The target was a DUF2505 domain-containing protein from Mycobacterium. Its site was a largely hydrophobic patch assembled from strands, loops and a helix, with several charged and polar side chains alongside.

Target sequence: MQGFEYVSYETFGRRFFEVAVTEERVAAAFAAIAGSQFEMPPMAQGPGKIAKVSASVTIKQPKVTRNVADSITFDIHIPLLIDLLVDLRIDKQRFMVDGDIALSATARAAEPLLLIVDVAKPNSSDIAVHVSSKSIRGEILRIIGGVDAEIRRFIAQYVKDEIDAPQSQQAQVIDVAEQLDQTWTGL

The starting design, a helical minibinder of 87 residues: SSMAEMAREIVELVLRGELEEADRRMAEFFREYEGSEDGEQIALYLEFLYDIQEARQNGESEEDEEEIERKMAAYVEKIEEVIEASQ

In silico complex, binder last:
Amino acid sequence: MQGFEYVSYETFGRRFFEVAVTEERVAAAFAAIAGSQFEMPPMAQGPGKIAKVSASVTIKQPKVTRNVADSITFDIHIPLLIDLLVDLRIDKQRFMVDGDIALSATARAAEPLLLIVDVAKPNSSDIAVHVSSKSIRGEILRIIGGVDAEIRRFIAQYVKDEIDAPQSQQAQVIDVAEQLDQTWTGL
Amino acid sequence: SSMAEMAREIVELVLRGELEEADRRMAEFFREYEGSEDGEQIALYLEFLYDIQEARQNGESEEDEEEIERKMAAYVEKIEEVIEASQ
Repeated sequence: MQGFEYVSYETFGRRFFEVAVTEERVAAAFAAIAGSQFEMPPMAQGPGKIAKVSASVTIKQPKVTRNVADSITFDIHIPLLIDLLVDLRIDKQRFMVDGDIALSATARAAEPLLLIVDVAKPNSSDIAVHVSSKSIRGEILRIIGGVDAEIRRFIAQYVKDEIDAPQSQQAQVIDVAEQLDQTWTGL
Repeated sequence: SSMAEMAREIVELVLRGELEEADRRMAEFFREYEGSEDGEQIALYLEFLYDIQEARQNGESEEDEEEIERKMAAYVEKIEEVIEASQ
């Protein structure tokens, strides 16, 4: 007769989280935002405020890494493509730059038997905008550098709003008791 | 005066397509007039004028020749407006 290996409820719970909260499931949830695009409205910049700078941000495919230790955490890297428009009224020039969002999430257990993927809201310091003097020079580089902080702040706020959105909040919470009611019919 | 003369020389270099010399003169202009609002405005216009000519020479412009010439003339006009206002 095959015997069971009995474990503590704590050990069972840790194993349950490891099986339930996979890298693939979290990655699939973040994959849904790939291709999203949003725009920062124009800001006056440069000498004499003669330039208006706006940005169009495209979210590229996120990369998710799971870490299993005392708790389960996730590192989420989201590449960005940033289309900068410098408008001088007589002409418009576009500059493509790369950016990144660094997010983290923690799997948590809560009453009443909830499994939560708690995504930390980013600050501007979690956003990188990669401006290179190799492809952008002189006064144009100064103008783009002058809006760097505003671009990072705008992206961070957009992501924060997306994390707080009702659909995203629902996706972060799994009601384990409800799932069991739907599936487990024996005993 | 000196700002106006340097700026006009650079404009002519760009319009003739002498971009290597224009680039050297633009670096000198920017160093000389850094911190001057008028000088920095001229430098910005010169940089866009340069970029338009460079794209044309490299066959990278998406605009037809008439539109390119119109834009370059608009930048030259803006540079002259700043020069005249500075005097």

At the start, the binder's helix 3 laid Leu44 and Phe48 across target residues including Ile50, Leu88 and Ile140. Helix 2 met target Arg137 and Arg142, while helix 4 met target Ile90 and Asp91. Every swap below was made in the binder, on the best design so far, called the template. The structures and binding effects, however plausible, were computed and never measured.

## Variant 1: positions 50, 51, 75

Following tyrosine 50 to phenylalanine, aspartate 51 to asparagine and tyrosine 75 to histidine, predicted affinity increased over the starting design. Phe50 settled against target Arg137, which the tyrosine had only grazed, and Asn51 gained a hydrogen bond to target Gln93. His75 stayed against target Ile90 and Asp91 but gave up the Leu88 contact and the hydrogen bond to Asp91. No swap could be credited alone, and all three entered the template.

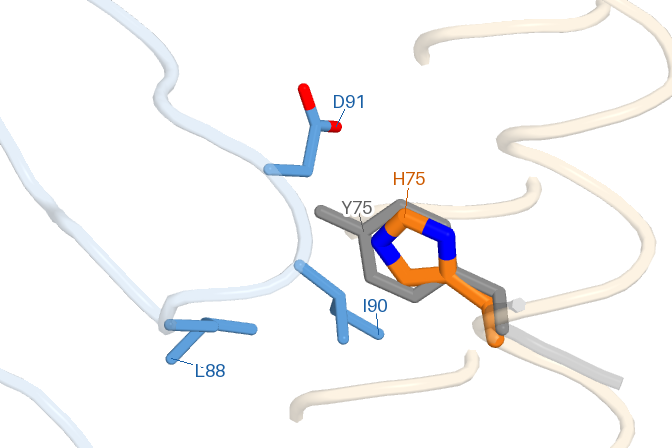
Tyrosine 75 to histidine near target Leu88, Ile90 and Asp91, with the old side chain gray, the new one orange and target residues blue. Throughout, dashed lines are the polar contacts of just the one model drawn; the text counts only contacts that most of the models share.

## Variant 2: positions 40, 45, 47

Carrying glutamate 40 to arginine, tyrosine 45 to tryptophan and glutamate 47 to lysine, the modelled complex appeared far less stable than the template's. Binder Glu47 had formed a salt bridge with target Arg137, so reversing its charge plausibly contributed. The binder shifted to another position, with Lys47 against target Ala128 and His130, and neither Arg40 nor Trp45 in lasting contact.

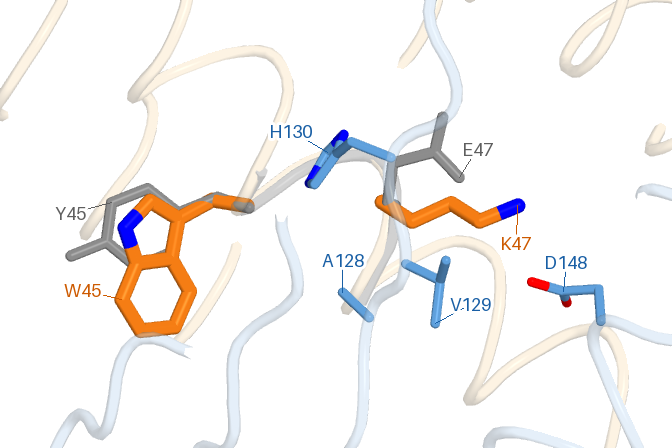
Glutamate 47 to lysine and tyrosine 45 to tryptophan near target Ala128 and His130, with the old binder overlaid on the new pose.

## Variant 3: positions 27, 64

Judged against the template, alanine 27 to serine with aspartate 64 to serine gave a firmer predicted hold. Neither position touched the target consistently, before or after. Elsewhere, binder Phe30 traded target Ile143 for Gly138 and Glu139, and binder Glu34 gained a salt bridge to target Arg142. The effect was presumably indirect, since the contacts did not explain how the serines helped. Both were carried forward.

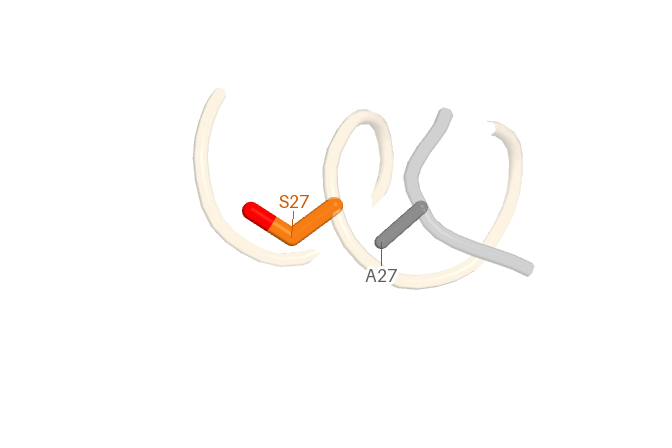
Alanine 27 to serine, with no target residue near enough to draw.

## Variant 4: positions 30, 45, 48

Phenylalanine 30 to threonine, tyrosine 45 to tryptophan and phenylalanine 48 to leucine together amounted to a large predicted impairment. Trp45 kept the tyrosine's partners, but Thr30 only brushed target Glu139. Leu48 lost target Val86 and Leu88, along with a backbone hydrogen bond to Gln93. Removing both phenyl rings probably left the interface underfilled.

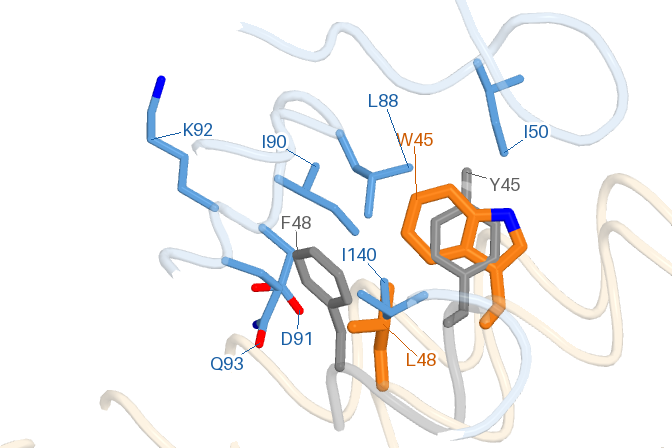
Phenylalanine 48 to leucine and tyrosine 45 to tryptophan among target Ile50, Leu88, Ile90, Gln93 and Ile140.

## Variant 5: positions 40, 48

When the binder underwent glutamate 40 to proline and phenylalanine 48 to leucine, its complex was predicted to form far less readily. No reliable arrangement emerged, so new contacts could not be read. Proline may have disturbed helix 3, and leucine offered less surface to the hydrophobic patch that the ring had covered.

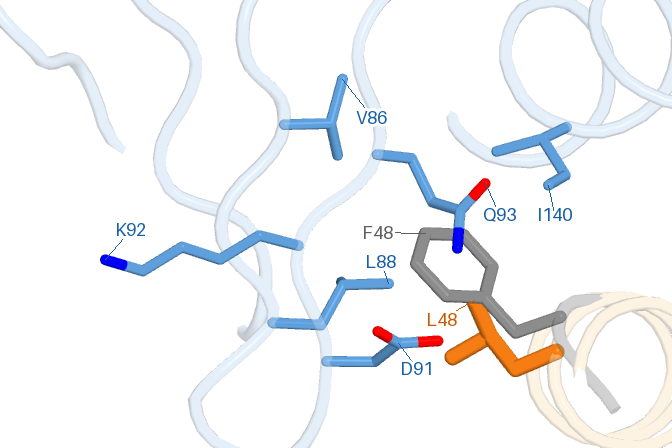
Phenylalanine 48 to leucine with target Val86, Leu88, Gln93 and Ile140.

## Variant 6: positions 48, 71

With phenylalanine 48 to methionine and lysine 71 to tyrosine, the binder was expected to bind much less tightly. Its placement was again uncertain. Tyrosine lacked the charge behind Lys71's salt bridge to target Asp91, and flexible methionine was probably a poor substitute for a flat ring.

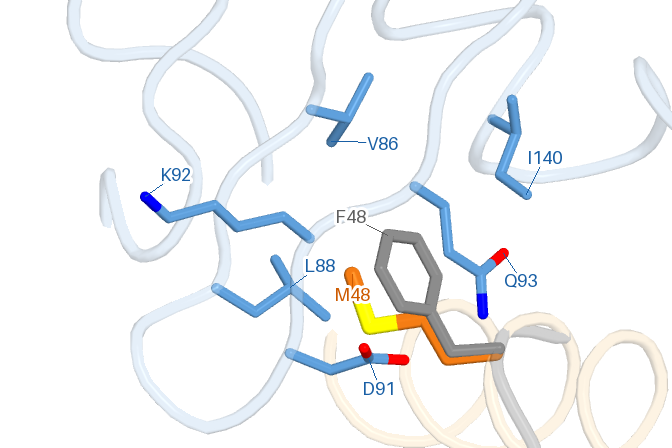
Phenylalanine 48 to methionine, overlaid on the earlier design's pose, near target Val86, Leu88, Gln93 and Ile140.

## Variant 7: positions 23, 40, 75

After aspartate 23 to asparagine, glutamate 40 to tyrosine and histidine 75 to threonine, computed affinity fell far below the template's. Neutral Asn23 lost the salt bridge to target Arg137, and Thr75 no longer reached target Asp91. Tyr40 added contacts with target Gly46 and Arg142, but any benefit there was apparently outweighed.

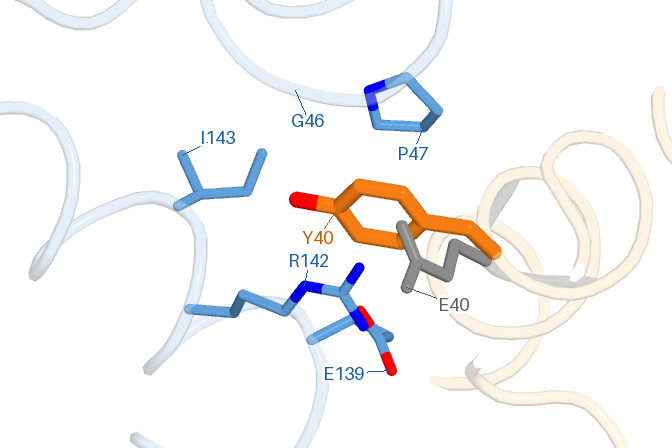
Glutamate 40 to tyrosine beside target Gly46, Pro47, Glu139 and Arg142.

## Variant 8: positions 40, 48, 51

Carrying glutamate 40 to proline, phenylalanine 48 to serine and asparagine 51 to glutamate, the predicted complex looked much less stable. Pro40 still touched target Pro47, Ser48 hydrogen-bonded to target Gln93, and Glu51 paired with target Arg137. The new polar links seemingly could not replace the ring's packing against target Val86, Leu88 and Ile140.

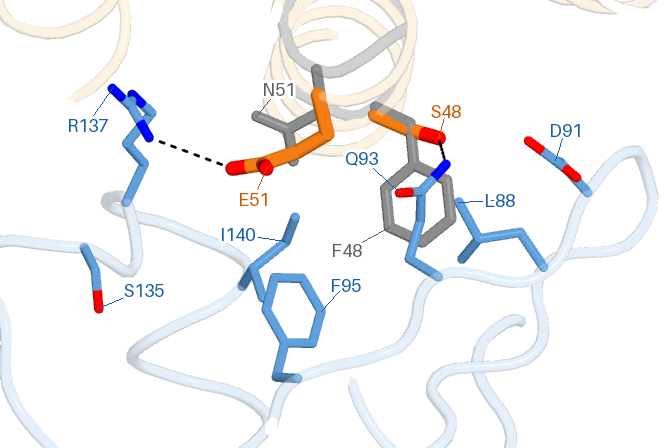
Phenylalanine 48 to serine and asparagine 51 to glutamate near target Leu88, Gln93, Arg137 and Ile140.

## Variant 9: positions 37, 78

Against the template, glutamate 37 to tyrosine with lysine 78 to valine gave a looser modelled hold. Tyr37 kept target Gly48 and added Pro47, while Val78 still met target Ile90. These contacts did not explain the decline, though valine's low helix propensity may have mattered.

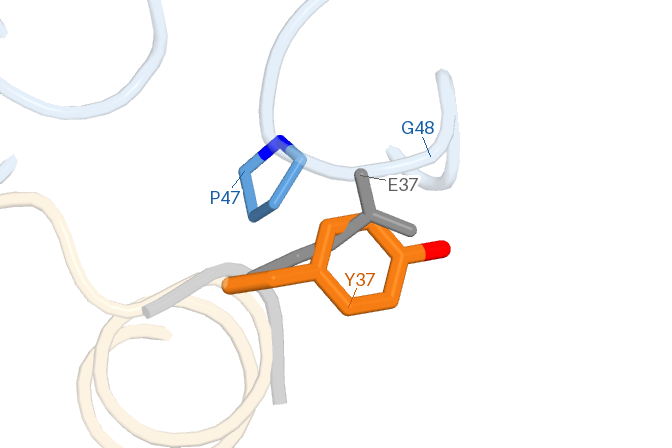
Glutamate 37 to tyrosine beside target Pro47 and Gly48.

## Variant 10: positions 12, 45, 78

Glutamate 12 to serine, tyrosine 45 to phenylalanine and lysine 78 to methionine came out as a predicted impairment. Position 12 stayed out of the interface, Phe45 retained target Ile50, Leu88 and Ile90, and Met78 retained target Ile90. With the same partners at every swapped position, the cause remained unclear.

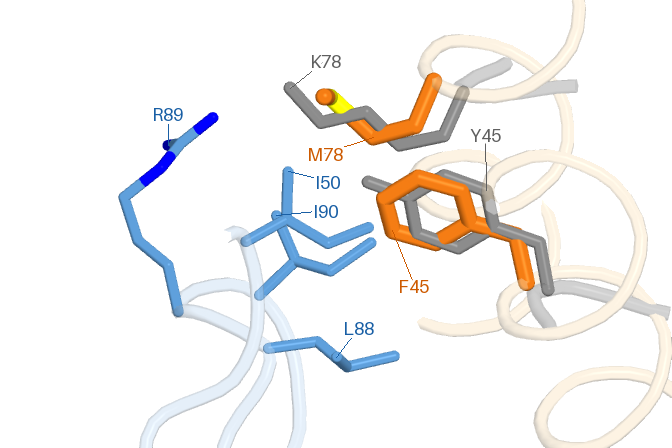
Tyrosine 45 to phenylalanine and lysine 78 to methionine near target Ile50, Leu88 and Ile90.

## Variant 11: positions 51, 78

Once the binder took asparagine 51 to phenylalanine and lysine 78 to tryptophan, the complex was expected to form far less readily. Phe51 lay against target Gln93, Phe95 and Ile140, and Trp78 added target Arg89. However, the hydrogen bonds from binder positions 48 and 51 to target Gln93 both disappeared, suggesting that added bulk was a poor trade for polar pairing.

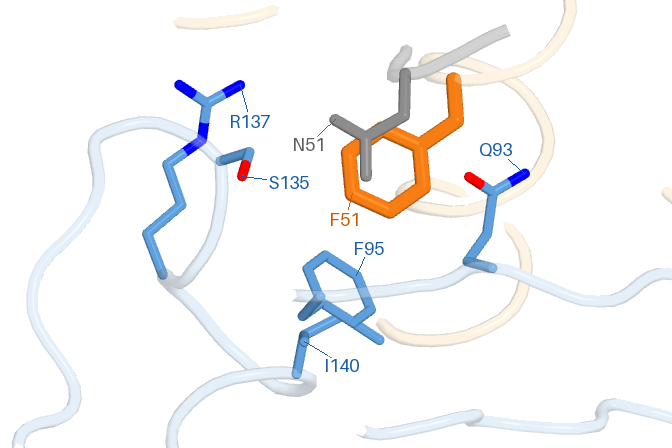
Asparagine 51 to phenylalanine among target Gln93, Phe95 and Ile140.

## Variant 12: positions 30, 41, 45

With phenylalanine 30 to leucine, glutamine 41 to valine and tyrosine 45 to phenylalanine, the binder was predicted to bind less tightly. Val41 and Phe45 kept their predecessors' partners. Leu30 left target Gly138, Glu139 and Arg142 for Ile143, and binder Glu34 lost its salt bridge, so the helix 2 side of the interface may have suffered.

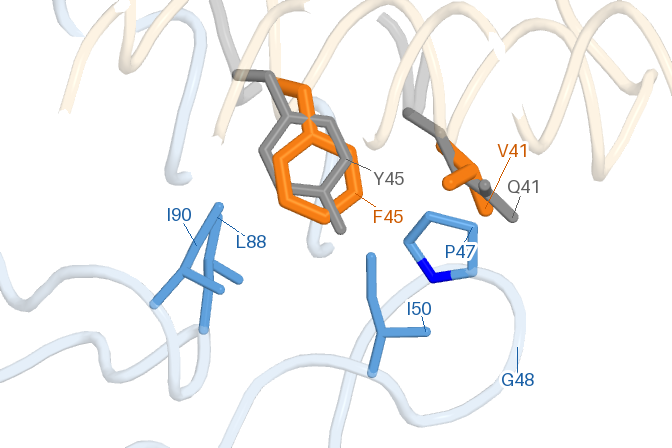
Tyrosine 45 to phenylalanine and glutamine 41 to valine near target Pro47, Ile50, Leu88 and Ile90.

## Variant 13: positions 40, 45, 51

Following glutamate 40 to lysine, tyrosine 45 to aspartate and asparagine 51 to aspartate, predicted affinity decreased sharply. Lys40 touched target Glu139 without forming a salt bridge, and Asp51 exchanged target Gln93 for a bridge to Arg137. Asp45 lost target Ile50 and only skimmed Leu88 and Ile90, probably being too short and polar for that greasy surface.

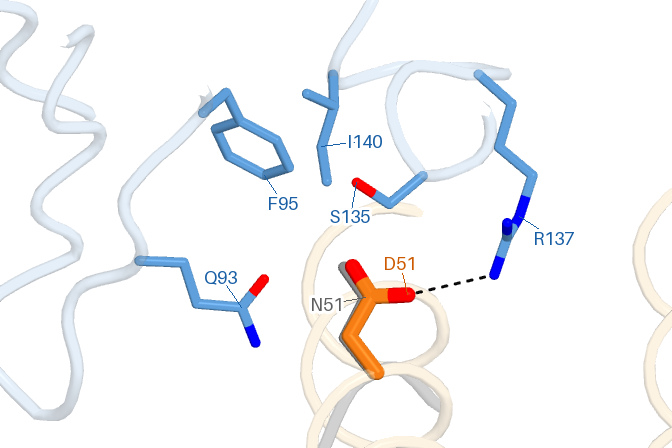
Asparagine 51 to aspartate near target Gln93, Phe95 and Arg137.

## Variant 14: positions 40, 41

Carrying glutamate 40 to methionine and glutamine 41 to methionine, the modelled complex appeared about as stable as the template's. Met40 removed a negative charge near target Glu139 and reached Ile143, while Met41 added target Gly48. Contacts lost by binder Phe30 and Glu34 may have offset those gains. The template stayed unchanged.

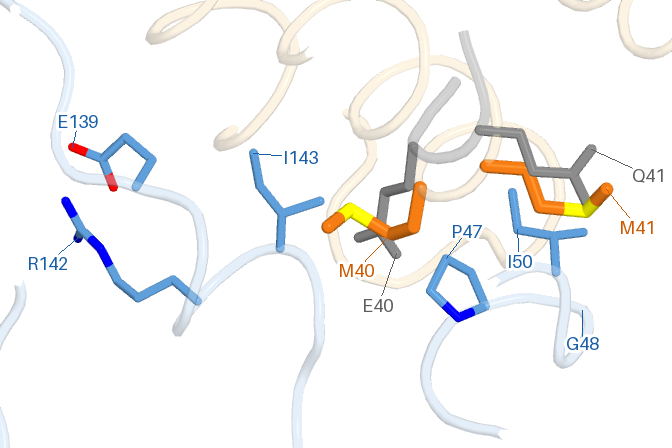
Glutamine 41 to methionine and glutamate 40 to methionine near target Pro47, Gly48, Glu139 and Ile143.

## Variant 15: positions 37, 40, 45

Compared with the template, glutamate 37 to arginine, glutamate 40 to lysine and tyrosine 45 to glutamate left a far looser predicted hold. The binder sat differently, with Arg37 and Lys40 disengaged and Glu45 just grazing target His77. Placing a charge where Tyr45 had covered hydrophobic residues plausibly helped dislodge it, as might the two charge reversals.

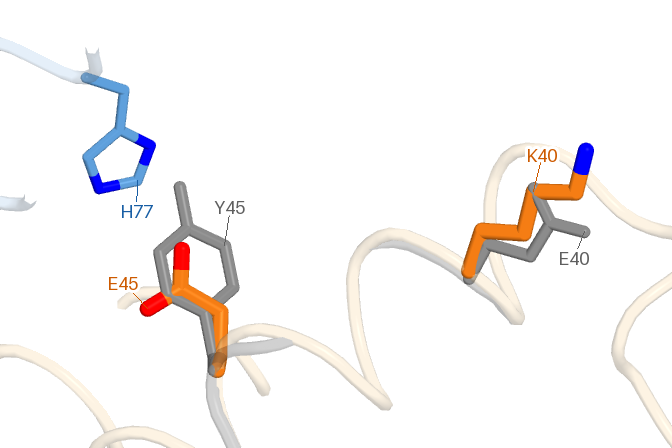
Tyrosine 45 to glutamate and glutamate 40 to lysine with target His77, the old binder overlaid on the new pose.

## Variant 16: positions 50, 51, 75

Phenylalanine 50 to tyrosine, asparagine 51 to aspartate and histidine 75 to tyrosine added up to a large computed impairment. This undid the first variant while keeping the serines. Tyr50 still met target Arg137, Tyr75 regained its hydrogen bond to target Asp91, and Asp51 left target Gln93 to pair with Arg137. The reversal supported the earlier trio as a set, without isolating any member.

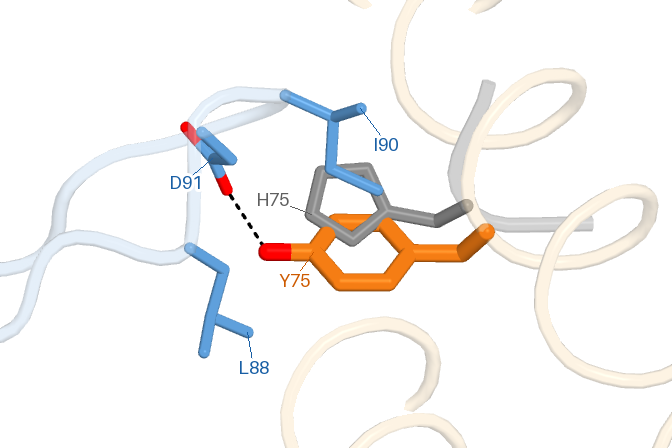
Histidine 75 to tyrosine beside target Leu88, Ile90 and Asp91.

## Variant 17: positions 34, 44, 50

When the binder underwent glutamate 34 to isoleucine, leucine 44 to phenylalanine and phenylalanine 50 to tyrosine, its complex was predicted to form much less readily. Ile34 lost the salt bridge to target Arg142, and Tyr50 scarcely reached target Arg137. Phe44 kept target Ile50 and found Ile144 but lost Pro47, Leu88, Glu139 and Ile143, suggesting that the ring fitted poorly in leucine's space.

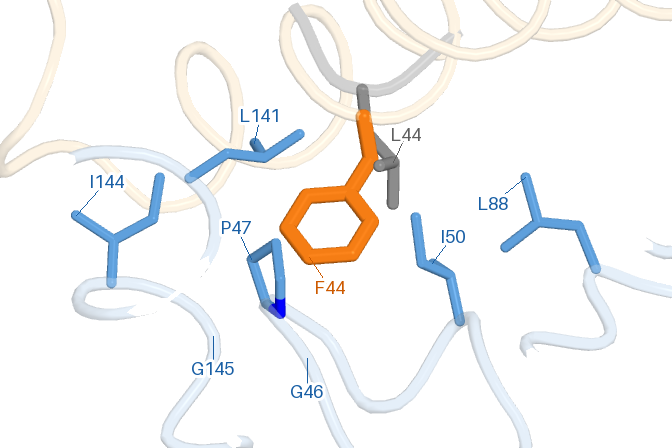
Leucine 44 to phenylalanine among target Pro47, Ile50, Leu88 and Ile144.

## Variant 18: positions 34, 51

With glutamate 34 to aspartate and asparagine 51 to leucine, the binder was expected to bind less tightly. Asp34 kept the charge but lost target Arg142, probably for lack of reach. Leu51 touched target Gln93, but its side chain could not hydrogen-bond as the amide had.

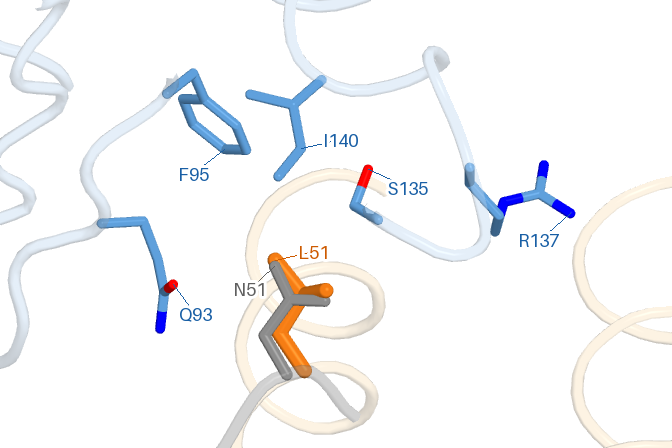
Asparagine 51 to leucine near target Gln93, Phe95 and Ile140.

## What the target wanted

The best design was variant 3, predicted to bind far better than the start. It carried Ser27, Phe50, Asn51, Ser64 and His75.

Final sequence: SSMAEMAREIVELVLRGELEEADRRMSEFFREYEGSEDGEQIALYLEFLFNIQEARQNGESEESEEEIERKMAAHVEKIEEVIEASQ

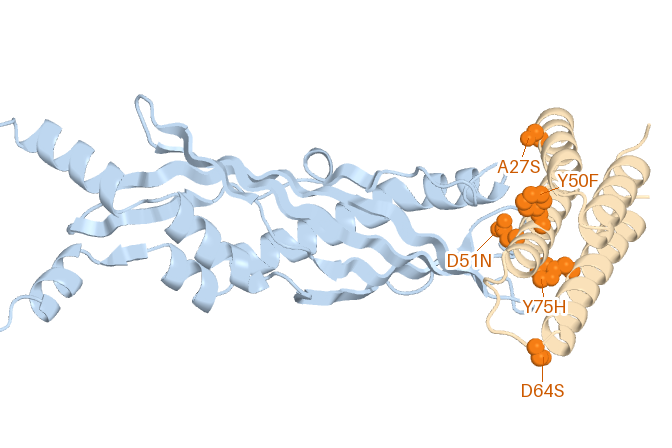
The whole final complex, with the target pale blue, the binder pale orange and side chains that differ from the start as orange spheres.

The predictions favored a hydrophobic centre on binder helix 3: leucine at 44 against target Ile50, Leu88 and Ile143, tyrosine at 45 over target Ile50, Leu88 and Ile90, and phenylalanine at 48 against target Val86, Leu88 and Ile140. Around it, they favored phenylalanine at 50 on target Arg137, a neutral amide at 51 for target Gln93 and histidine at 75 by target Ile90 and Asp91. A phenyl ring at 30 and the serine pair outside the interface were also preferred.

The favored polar contacts joined binder Asp23 to target Arg137, binder Glu34 to target Arg142, binder Lys71 to target Asp91, and binder Glu47 to the backbone of target Glu139 and Ile140. Binder positions 40 and 41 tolerated a pair of methionines.

In the binder, the predictions argued against replacing the ring at 48, enlarging 44, putting an acid at 45, using acidic or hydrophobic residues at 51, and exchanging helix 3 glutamates for proline or positive charges. Because swaps always came in groups, each single-position preference remained an inference.